Mutations in a nanobody against a Strongyloididae target

The target was late endosomal/lysosomal adaptor and MAPK and MTOR activator 4, from Strongyloididae.

Target sequence, possibly a single domain: MVNEVNVLSKISGATGYMIINDGELIRSGGDLEGDVEKAEIIIKLLSTCSGHHLTAINEKWNCLTIEFENVLYGITVSSSMKHTVVIRKSIDT

Starting nanobody binder, numbered sequentially: DVQLVESGGGLVQAGGSLGLSCAASGTTSIAILMGWYRQAPGKQREMVATSFLNGGTLYADSAKGRFTISRDNAKNTVYLQMNSLKPEDTAVYYCNYLLPRGPFTLRLYWGQGTQVTVSS

Computed backbone of the complex, before any changes:
């Protein structure tokens, strides 16, 4: 049995992750394991933000932060928009 | 202070229809995402429908063909038209809005919820 590197162990406070390639959920873990609905929401959100003037569309961006009260999602995209990494974190002070 | 207020919930017989609305106050920003979620007793909150500012929508499988989400950006309001209601649609329905907080930061806000009860 091969032990795979746990993505969550490499990021302080991370509770879940997703890797999305070309609009397809390729890998996931933690509290995001298998959450295809959330992946679809994130994909459509990124498309919306790319084409809309209400966010920081006047600057190039590779990272978007979504805040809940005690939870944060960090969303990082490749320059081609083909590869997306999502990290869910607890927010501690 | 952003506040989201749902309305339109109530008691309806199976096979009936109900329209929900959710209005935002305390912001001049247009939401990037407006959505409806529901939570039945003893269950986790689940997505029902989501509307994106660019016109995209998503529906849960249980809602497809029966529910329609729409939005009115001028009124900062999202709607959920629910048709062919079933007893299993009984839940507290919550709206949520994803609003800008900074150049690369969005924040998710939730309403207080409105009860929908479908009798058999």
């Amino acid at each position: 049995m091969v032990n795979e590197v746990n993505v969550l162990s490499k990021i302080s406070g991370a509770t879940g992750y997703m890797i999305i390639n070309d609009g397809e959920l390729i890998r996931s873990g933690g509290d995001l394991e298998g959450d295809v609905e959330k992946a679809e929401i994130i994909i459509k959100l990124l498309s919306t933000c790319s084409g809309h003037h209400l966010t920081a569309i006047n600057e190039k961006w590779n990272c978007l932060t979504i805040e809940f009260e005690n939870v944060l999602y960090g969303i990082t995209v490749s320059s081609s928009m083909k590869h997306t990494v999502v990290i869910r974190k607890s927010i501690d002070t | 202070d952003v506040q989201l207020v749902e309305s339109g919930g109530g008691l309806v017989q199976a096979g009936g229809s109900l329209g929900l609305s959710c209005a935002a106050s305390g912001t001049t920003s247009i939401a990037i995402l407006m959505g409806w979620y529901r939570q039945a007793p003893g269950k986790q909150r689940e997505m029902v429908a989501t509307s994106f500012l660019n016109g995209g929508t998503l529906y849960a499988d249980s809602a497809k063909g029966r529910f329609t989400i729409s939005r009115d950006n001028a009124k900062n309001t999202v709607y959920l038209q629910m048709n062919s209601l079933k007893p299993e649609d009984t839940a507290v329905y919550y709206c949520n809005y994803l609003l800008p907080r900074g150049p690369f930061t969005l924040r998710l806000y939730w309403g207080q919820g409105t009860q929908v009860t479908v009798s058999s």

All structures and outcomes here came from computation, and none was measured.

Mutant 1. As I saw it, changing binder isoleucine 32 to phenylalanine and asparagine 54 to arginine was a large predicted loss for binding against the reference (the best design so far, initially the start). Ile32 had packed against target Leu45, Thr48 and Leu54, and Asn54 had hydrogen-bonded to target Thr48. No reliable complex emerged, leaving the cause open.

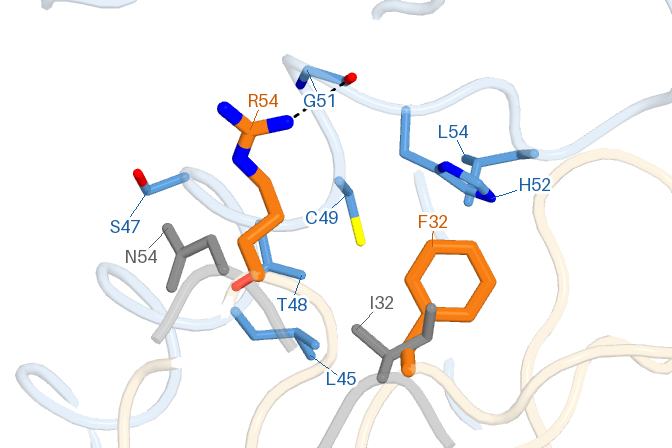
Isoleucine 32 to phenylalanine and asparagine 54 to arginine near target Leu45 and Thr48, with old side chains gray, new ones orange and target residues blue. Throughout, dashed lines are the polar contacts of just the one model drawn; the text goes by what most predictions agree on, which may be fewer bonds.

Mutant 2. Phenylalanine 52 to glycine, arginine 101 to glycine and leucine 108 to isoleucine in the binder produced much looser predicted binding than the reference. The binder's placement became uncertain. Glycine removed the ring covering target Ile41, Lys44 and Leu45, plausibly exposing a hydrophobic patch.

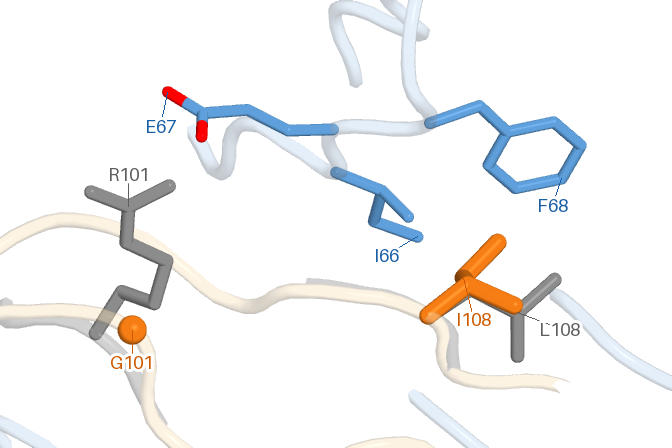
Leucine 108 to isoleucine and arginine 101 to glycine, overlaid on the reference pose by target Glu67 and Phe68.

Mutant 3. Predicted affinity after changing binder phenylalanine 52 to tyrosine, threonine 105 to glutamine and leucine 106 to isoleucine stood far below the reference's. Leu106 had paired its backbone with target Thr65 and Glu67 while contacting Leu45 and Ile66. Its shape may matter, but there was no dependable model to check.

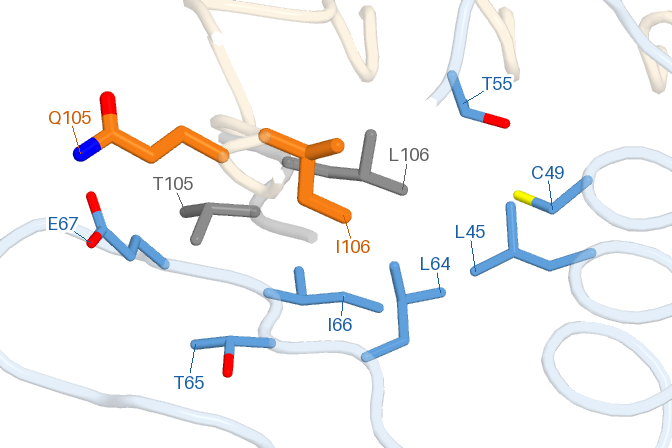
Leucine 106 to isoleucine and threonine 105 to glutamine, overlaid on the reference pose by target Thr65 and Ile66.

Mutant 4. The binder with asparagine 54 to serine, proline 100 to tyrosine and arginine 101 to lysine was predicted to bind far worse. It found no clear position. Serine may fall short of Asn54's partner, target Thr48, and losing proline may loosen the CDR3 loop.

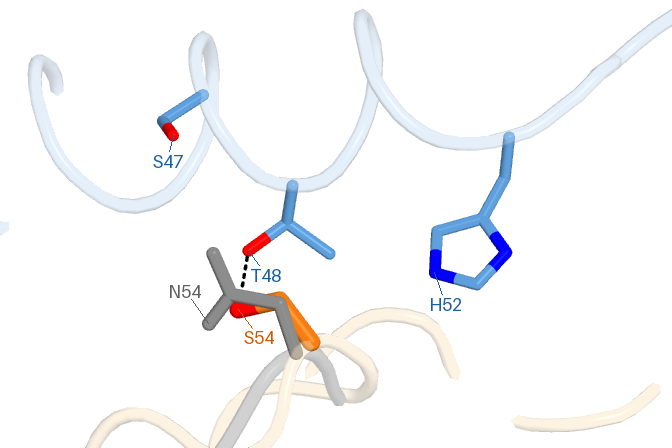
Asparagine 54 to serine near target Ser47, Thr48 and His52.

Mutant 5. I read binder phenylalanine 52 to isoleucine, leucine 58 to phenylalanine and arginine 107 to leucine as a large loss in predicted binding. Phe52 and Leu58 had shared target Ile41 and Lys44. Both positions stayed hydrophobic, yet the mutant could not be placed reliably.

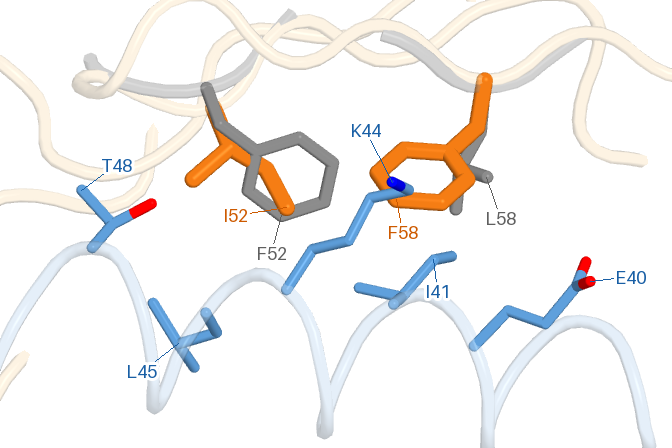
Phenylalanine 52 to isoleucine and leucine 58 to phenylalanine, overlaid on the reference pose by target Ile41 and Lys44.

Mutant 6. Leucine 53 to proline, threonine 105 to asparagine and leucine 106 to serine in the binder gave much weaker computed binding than the reference. The complex was ill defined. Leu53 had rested against target His52, and Leu106 against target Leu45 and Ile66, hydrophobic partners that serine would cover poorly.

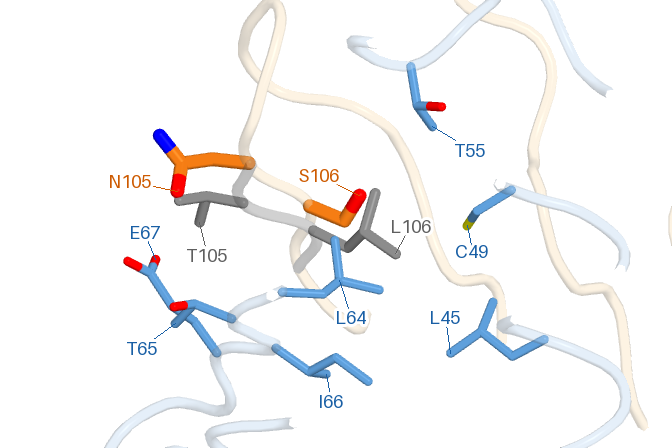
Leucine 106 to serine and threonine 105 to asparagine, overlaid on the reference pose by target Leu45 and Ile66.

Mutant 7. Expected affinity after changing binder phenylalanine 104 to tyrosine, threonine 105 to aspartate and leucine 106 to alanine fell far below the reference's. These residues had lined the target strand at Thr65 to Glu67. Aspartate might repel that glutamate and alanine leave a gap, though no trustworthy structure showed either.

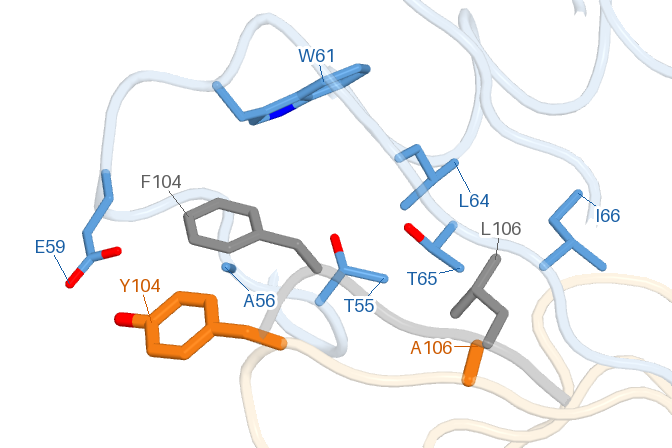
Phenylalanine 104 to tyrosine and leucine 106 to alanine, overlaid on the reference pose by target Trp61 and Ile66.

Mutant 8. The binder with asparagine 54 to lysine, threonine 57 to asparagine and leucine 106 to tryptophan was expected to bind far worse. Its position was unresolved. Tryptophan may have been too bulky for leucine's place against target Leu45 and Ile66.

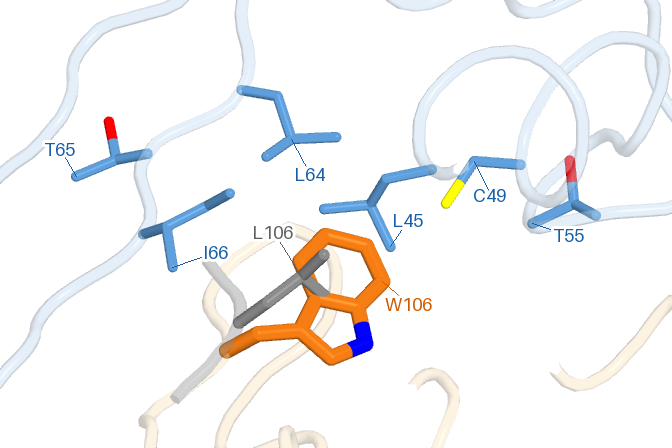
Leucine 106 to tryptophan near target Leu45, Leu64 and Ile66.

Mutant 9. To my eye, binder isoleucine 30 to tyrosine with proline 103 to isoleucine was a large predicted loss for binding. No convincing complex formed. Ile30 had lacked steady contacts and Pro103 had only grazed target Thr55, so the contacts did not explain this.

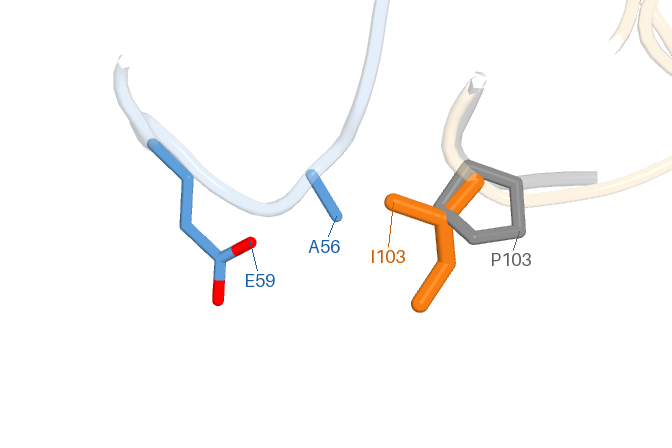
Proline 103 to isoleucine near target Ala56 and Glu59.

Mutant 10. Isoleucine 30 to threonine, isoleucine 32 to asparagine and glycine 56 to aspartate in the binder produced tighter predicted binding, and this mutant became the reference. Asn32 traded hydrophobic packing for a hydrogen bond to target Thr48, Asp56 brought a complementary charge just within reach of target Lys44, and Thr30 made no steady contact. Binder Asn54 moved its hydrogen bond to target Ser47, binder Leu53 shifted from target His52 to Thr48, and binder Leu58 left target Lys44. Better polar matching along the helix may have helped.

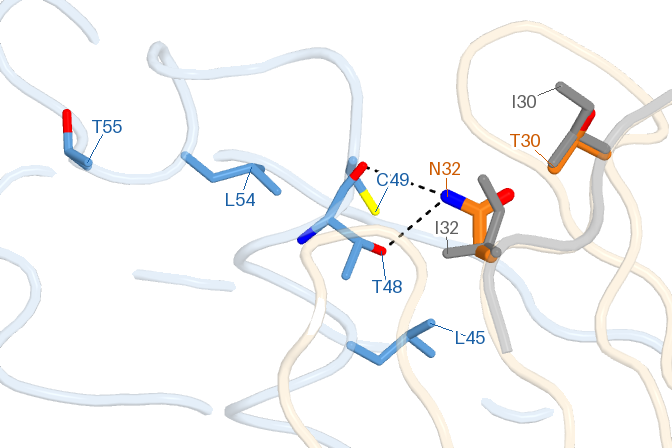
Isoleucine 32 to asparagine and isoleucine 30 to threonine, with target Leu45, Thr48 and Leu54.

Mutant 11. Modelled affinity after changing binder phenylalanine 52 to tryptophan and arginine 101 to lysine stood far below the new reference's. The placement was unreliable. A larger ring may have crowded target Ile41, Lys44 and Leu45, and lysine may not have preserved Arg101's salt bridge to target Glu67.

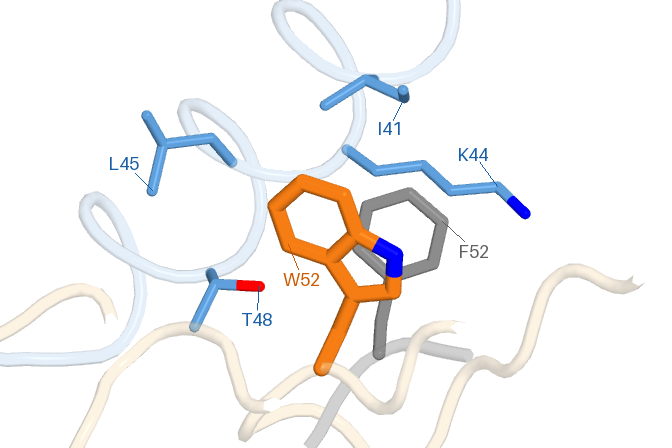
Phenylalanine 52 to tryptophan near target Ile41, Lys44 and Leu45.

Mutant 12. The binder with asparagine 32 to isoleucine, arginine 101 to tyrosine and phenylalanine 104 to glycine was predicted to bind worse. Ile32 regained packing against target Leu45 and Leu54 but gave up the hydrogen bond to Thr48. Tyr101 lost the salt bridge to target Glu67, and binder Leu106 left target Leu45. Any of these could have contributed; Gly104 kept the backbone bond to target Thr65.

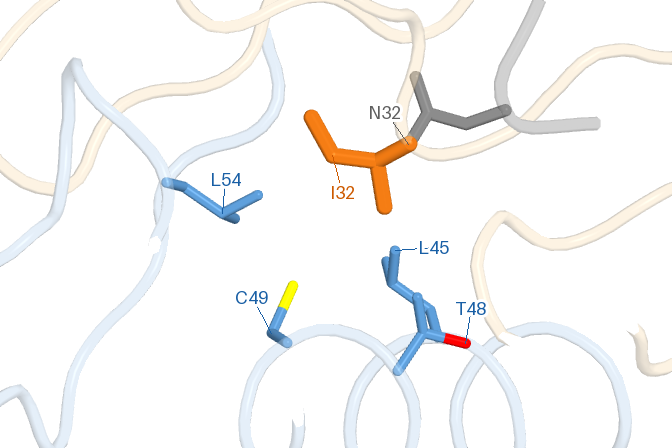
Asparagine 32 to isoleucine near target Leu45, Thr48 and Leu54.

Mutant 13. I took binder threonine 50 to tyrosine with phenylalanine 104 to histidine as a large loss in computed binding. Thr50 had brushed target Ile41, where a ring might not fit, and Phe104 had bonded to the target Thr65 backbone. The mutant's model was too uncertain to say more.

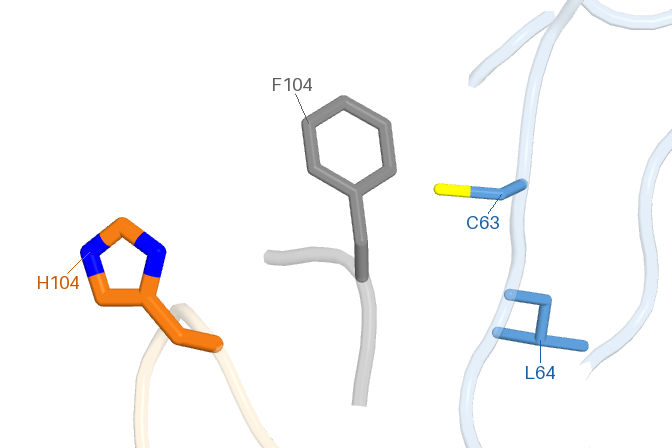
Phenylalanine 104 to histidine, overlaid on the reference pose by target Cys63 and Leu64.

Mutant 14. Leucine 33 to phenylalanine, phenylalanine 52 to tyrosine and arginine 107 to asparagine in the binder gave much looser predicted binding than the reference. No settled arrangement emerged. Leu33 and Phe52 had both faced target Ile41 and Leu45, which may not accommodate added bulk or a hydroxyl.

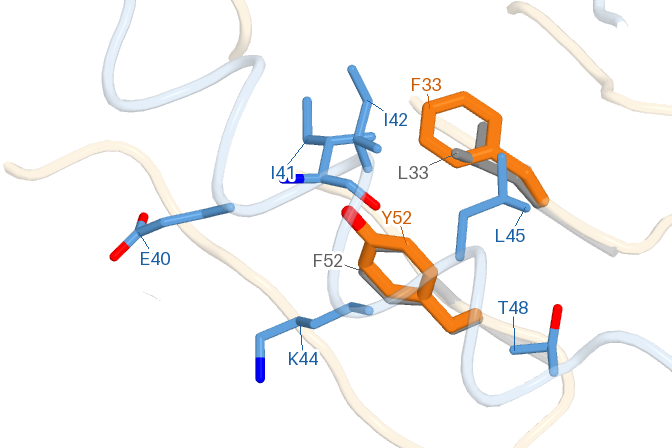
Phenylalanine 52 to tyrosine and leucine 33 to phenylalanine, overlaid on the reference pose by target Ile41 and Leu45.

Mutant 15. Predicted affinity after changing binder leucine 99 to isoleucine and glycine 102 to alanine stood above the reference's, and both mutations were kept. Neither position had made steady contact, and now Ala102 only grazed target Leu54. Binder Phe104 and Leu106 gained packing against target Trp61 and Leu54, respectively, while binder Asn54 lost its bond to target Ser47. The benefit may have been indirect, through CDR3's shape.

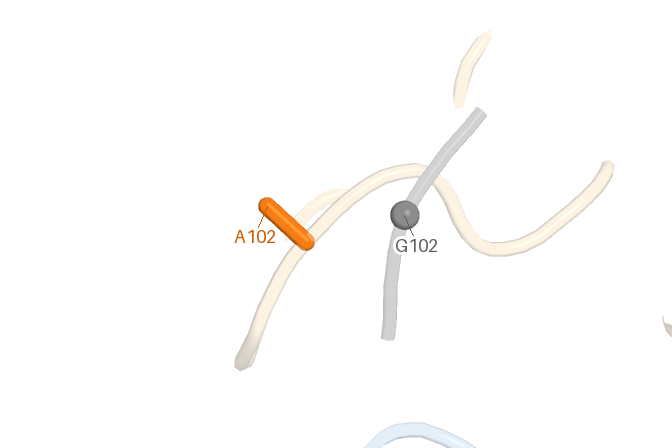
Glycine 102 to alanine, with no target residue close enough to draw.

Mutant 16. The binder with leucine 33 to valine, phenylalanine 52 to proline and proline 103 to glutamine was computed to bind far worse. It had no dependable placement. Pro52 removed the ring lying against the target helix and may also have distorted CDR2.

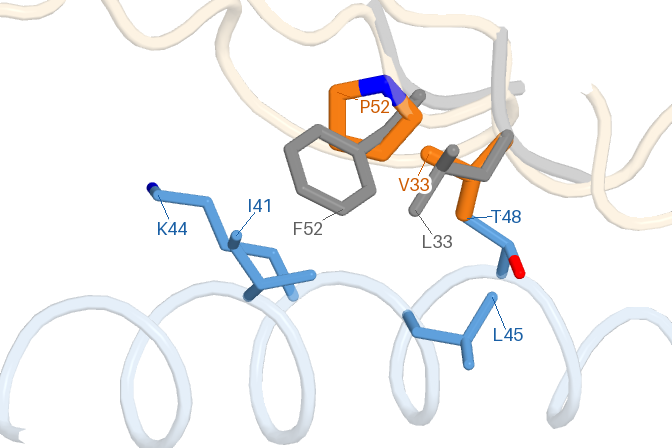
Phenylalanine 52 to proline and leucine 33 to valine, overlaid on the reference pose by target Ile41 and Leu45.

Mutant 17. In my reading, binder serine 29 to aspartate, arginine 101 to tyrosine and phenylalanine 104 to glycine together were a predicted gain for binding, and all were carried forward. Gly104 gave up packing against target Thr55 and Trp61 but kept its backbone bond to Thr65 and added one to target His52, perhaps through glycine's flexibility. Tyr101 brushed target Glu67, Asp29 had no steady contact, and binder Leu106 left target Leu54. Mutant 12 shared two of these mutations, suggesting that Ile32 had hurt it, although the backgrounds also differed.

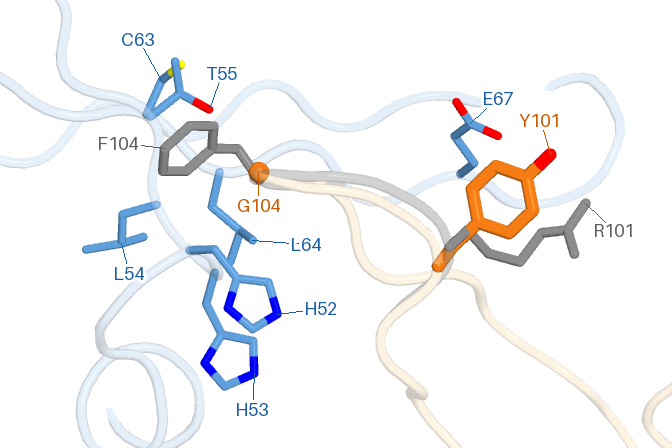
Phenylalanine 104 to glycine and arginine 101 to tyrosine near target His52, Thr55 and Glu67.

Mutant 18. Asparagine 32 to isoleucine and phenylalanine 52 to aspartate in the binder produced much weaker expected binding than the reference. The complex could not be modelled reliably. Isoleucine lacked the amide that had bonded to target Thr48, and aspartate's charge probably suited target Ile41 and Leu45 poorly.

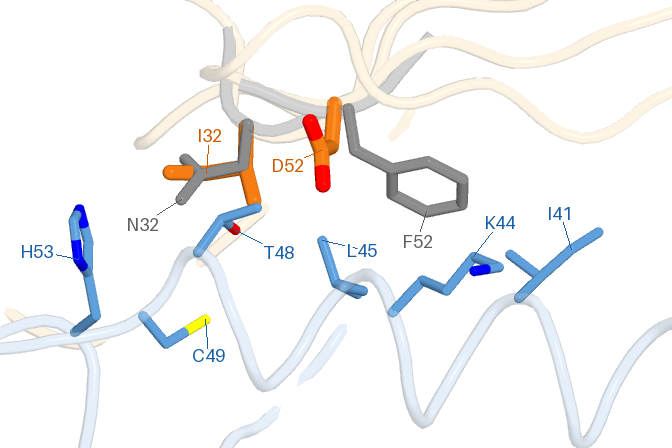
Phenylalanine 52 to aspartate and asparagine 32 to isoleucine, overlaid on the reference pose by target Leu45 and Thr48.

Mutant 19. Computed affinity after changing binder asparagine 32 to isoleucine, tyrosine 101 to arginine and glycine 104 to phenylalanine stood far below the reference's. Ile32 packed against target Leu45, Thr48 and Leu54 in place of hydrogen bonding to Thr48. Phe104 lost the backbone bond to target His52, and binder Arg107 its salt bridge to target Glu67. A restored bond from binder Asn54 to target Thr48 apparently did not compensate.

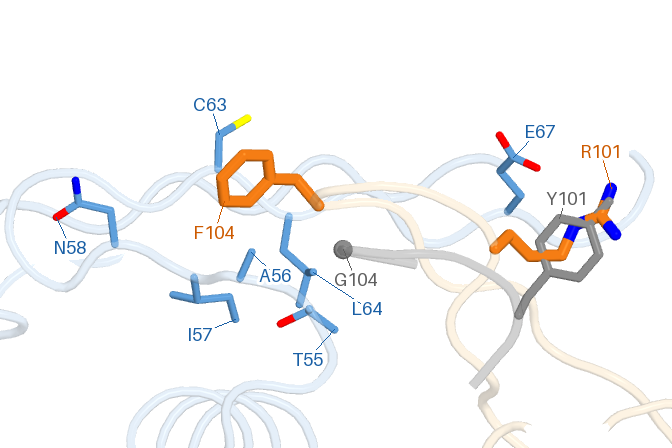
Glycine 104 to phenylalanine and tyrosine 101 to arginine, with target Thr55, Ala56 and Glu67.

The best design was mutant 17, which included the mutations of mutants 10 and 15 and was predicted to bind far better than the start: DVQLVESGGGLVQAGGSLGLSCAASGTTDTANLMGWYRQAPGKQREMVATSFLNGDTLYADSAKGRFTISRDNAKNTVYLQMNSLKPEDTAVYYCNYLIPYAPGTLRLYWGQGTQVTVSS

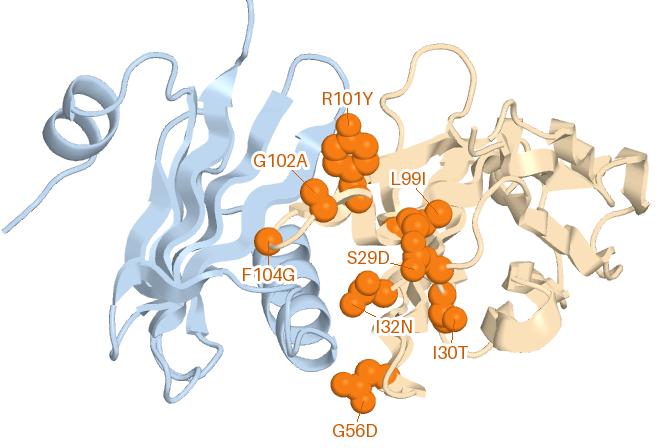
The final complex, with the target pale blue, the binder pale orange and side chains differing from the start as orange spheres.

Against the target helix, the predictions favored hydrophobic packing bordered by polar partners. Binder Phe52 covered target Ile41, Lys44 and Leu45, supported by binder Leu58 and Leu98. Binder Asn32 hydrogen-bonded to the side chain and backbone of target Thr48, and binder Asp56 formed a salt bridge with target Lys44.

Along the target strand, they favored backbone pairing of binder Gly104, Leu106 and Leu108 with target Thr65 and Glu67, the flexible glycine also reaching target His52. Binder Leu106 packed against target Leu45 and Leu64, binder Arg107 matched the charge of target Glu67, and binder Leu108 and Trp110 covered target Phe68.

The predictions disfavored every mutant that replaced binder Phe52, Asn54 or Leu106, even conservatively, or restored Ile32. Those changes looked best avoided, though no mutation was tested alone and each preference remained an inference.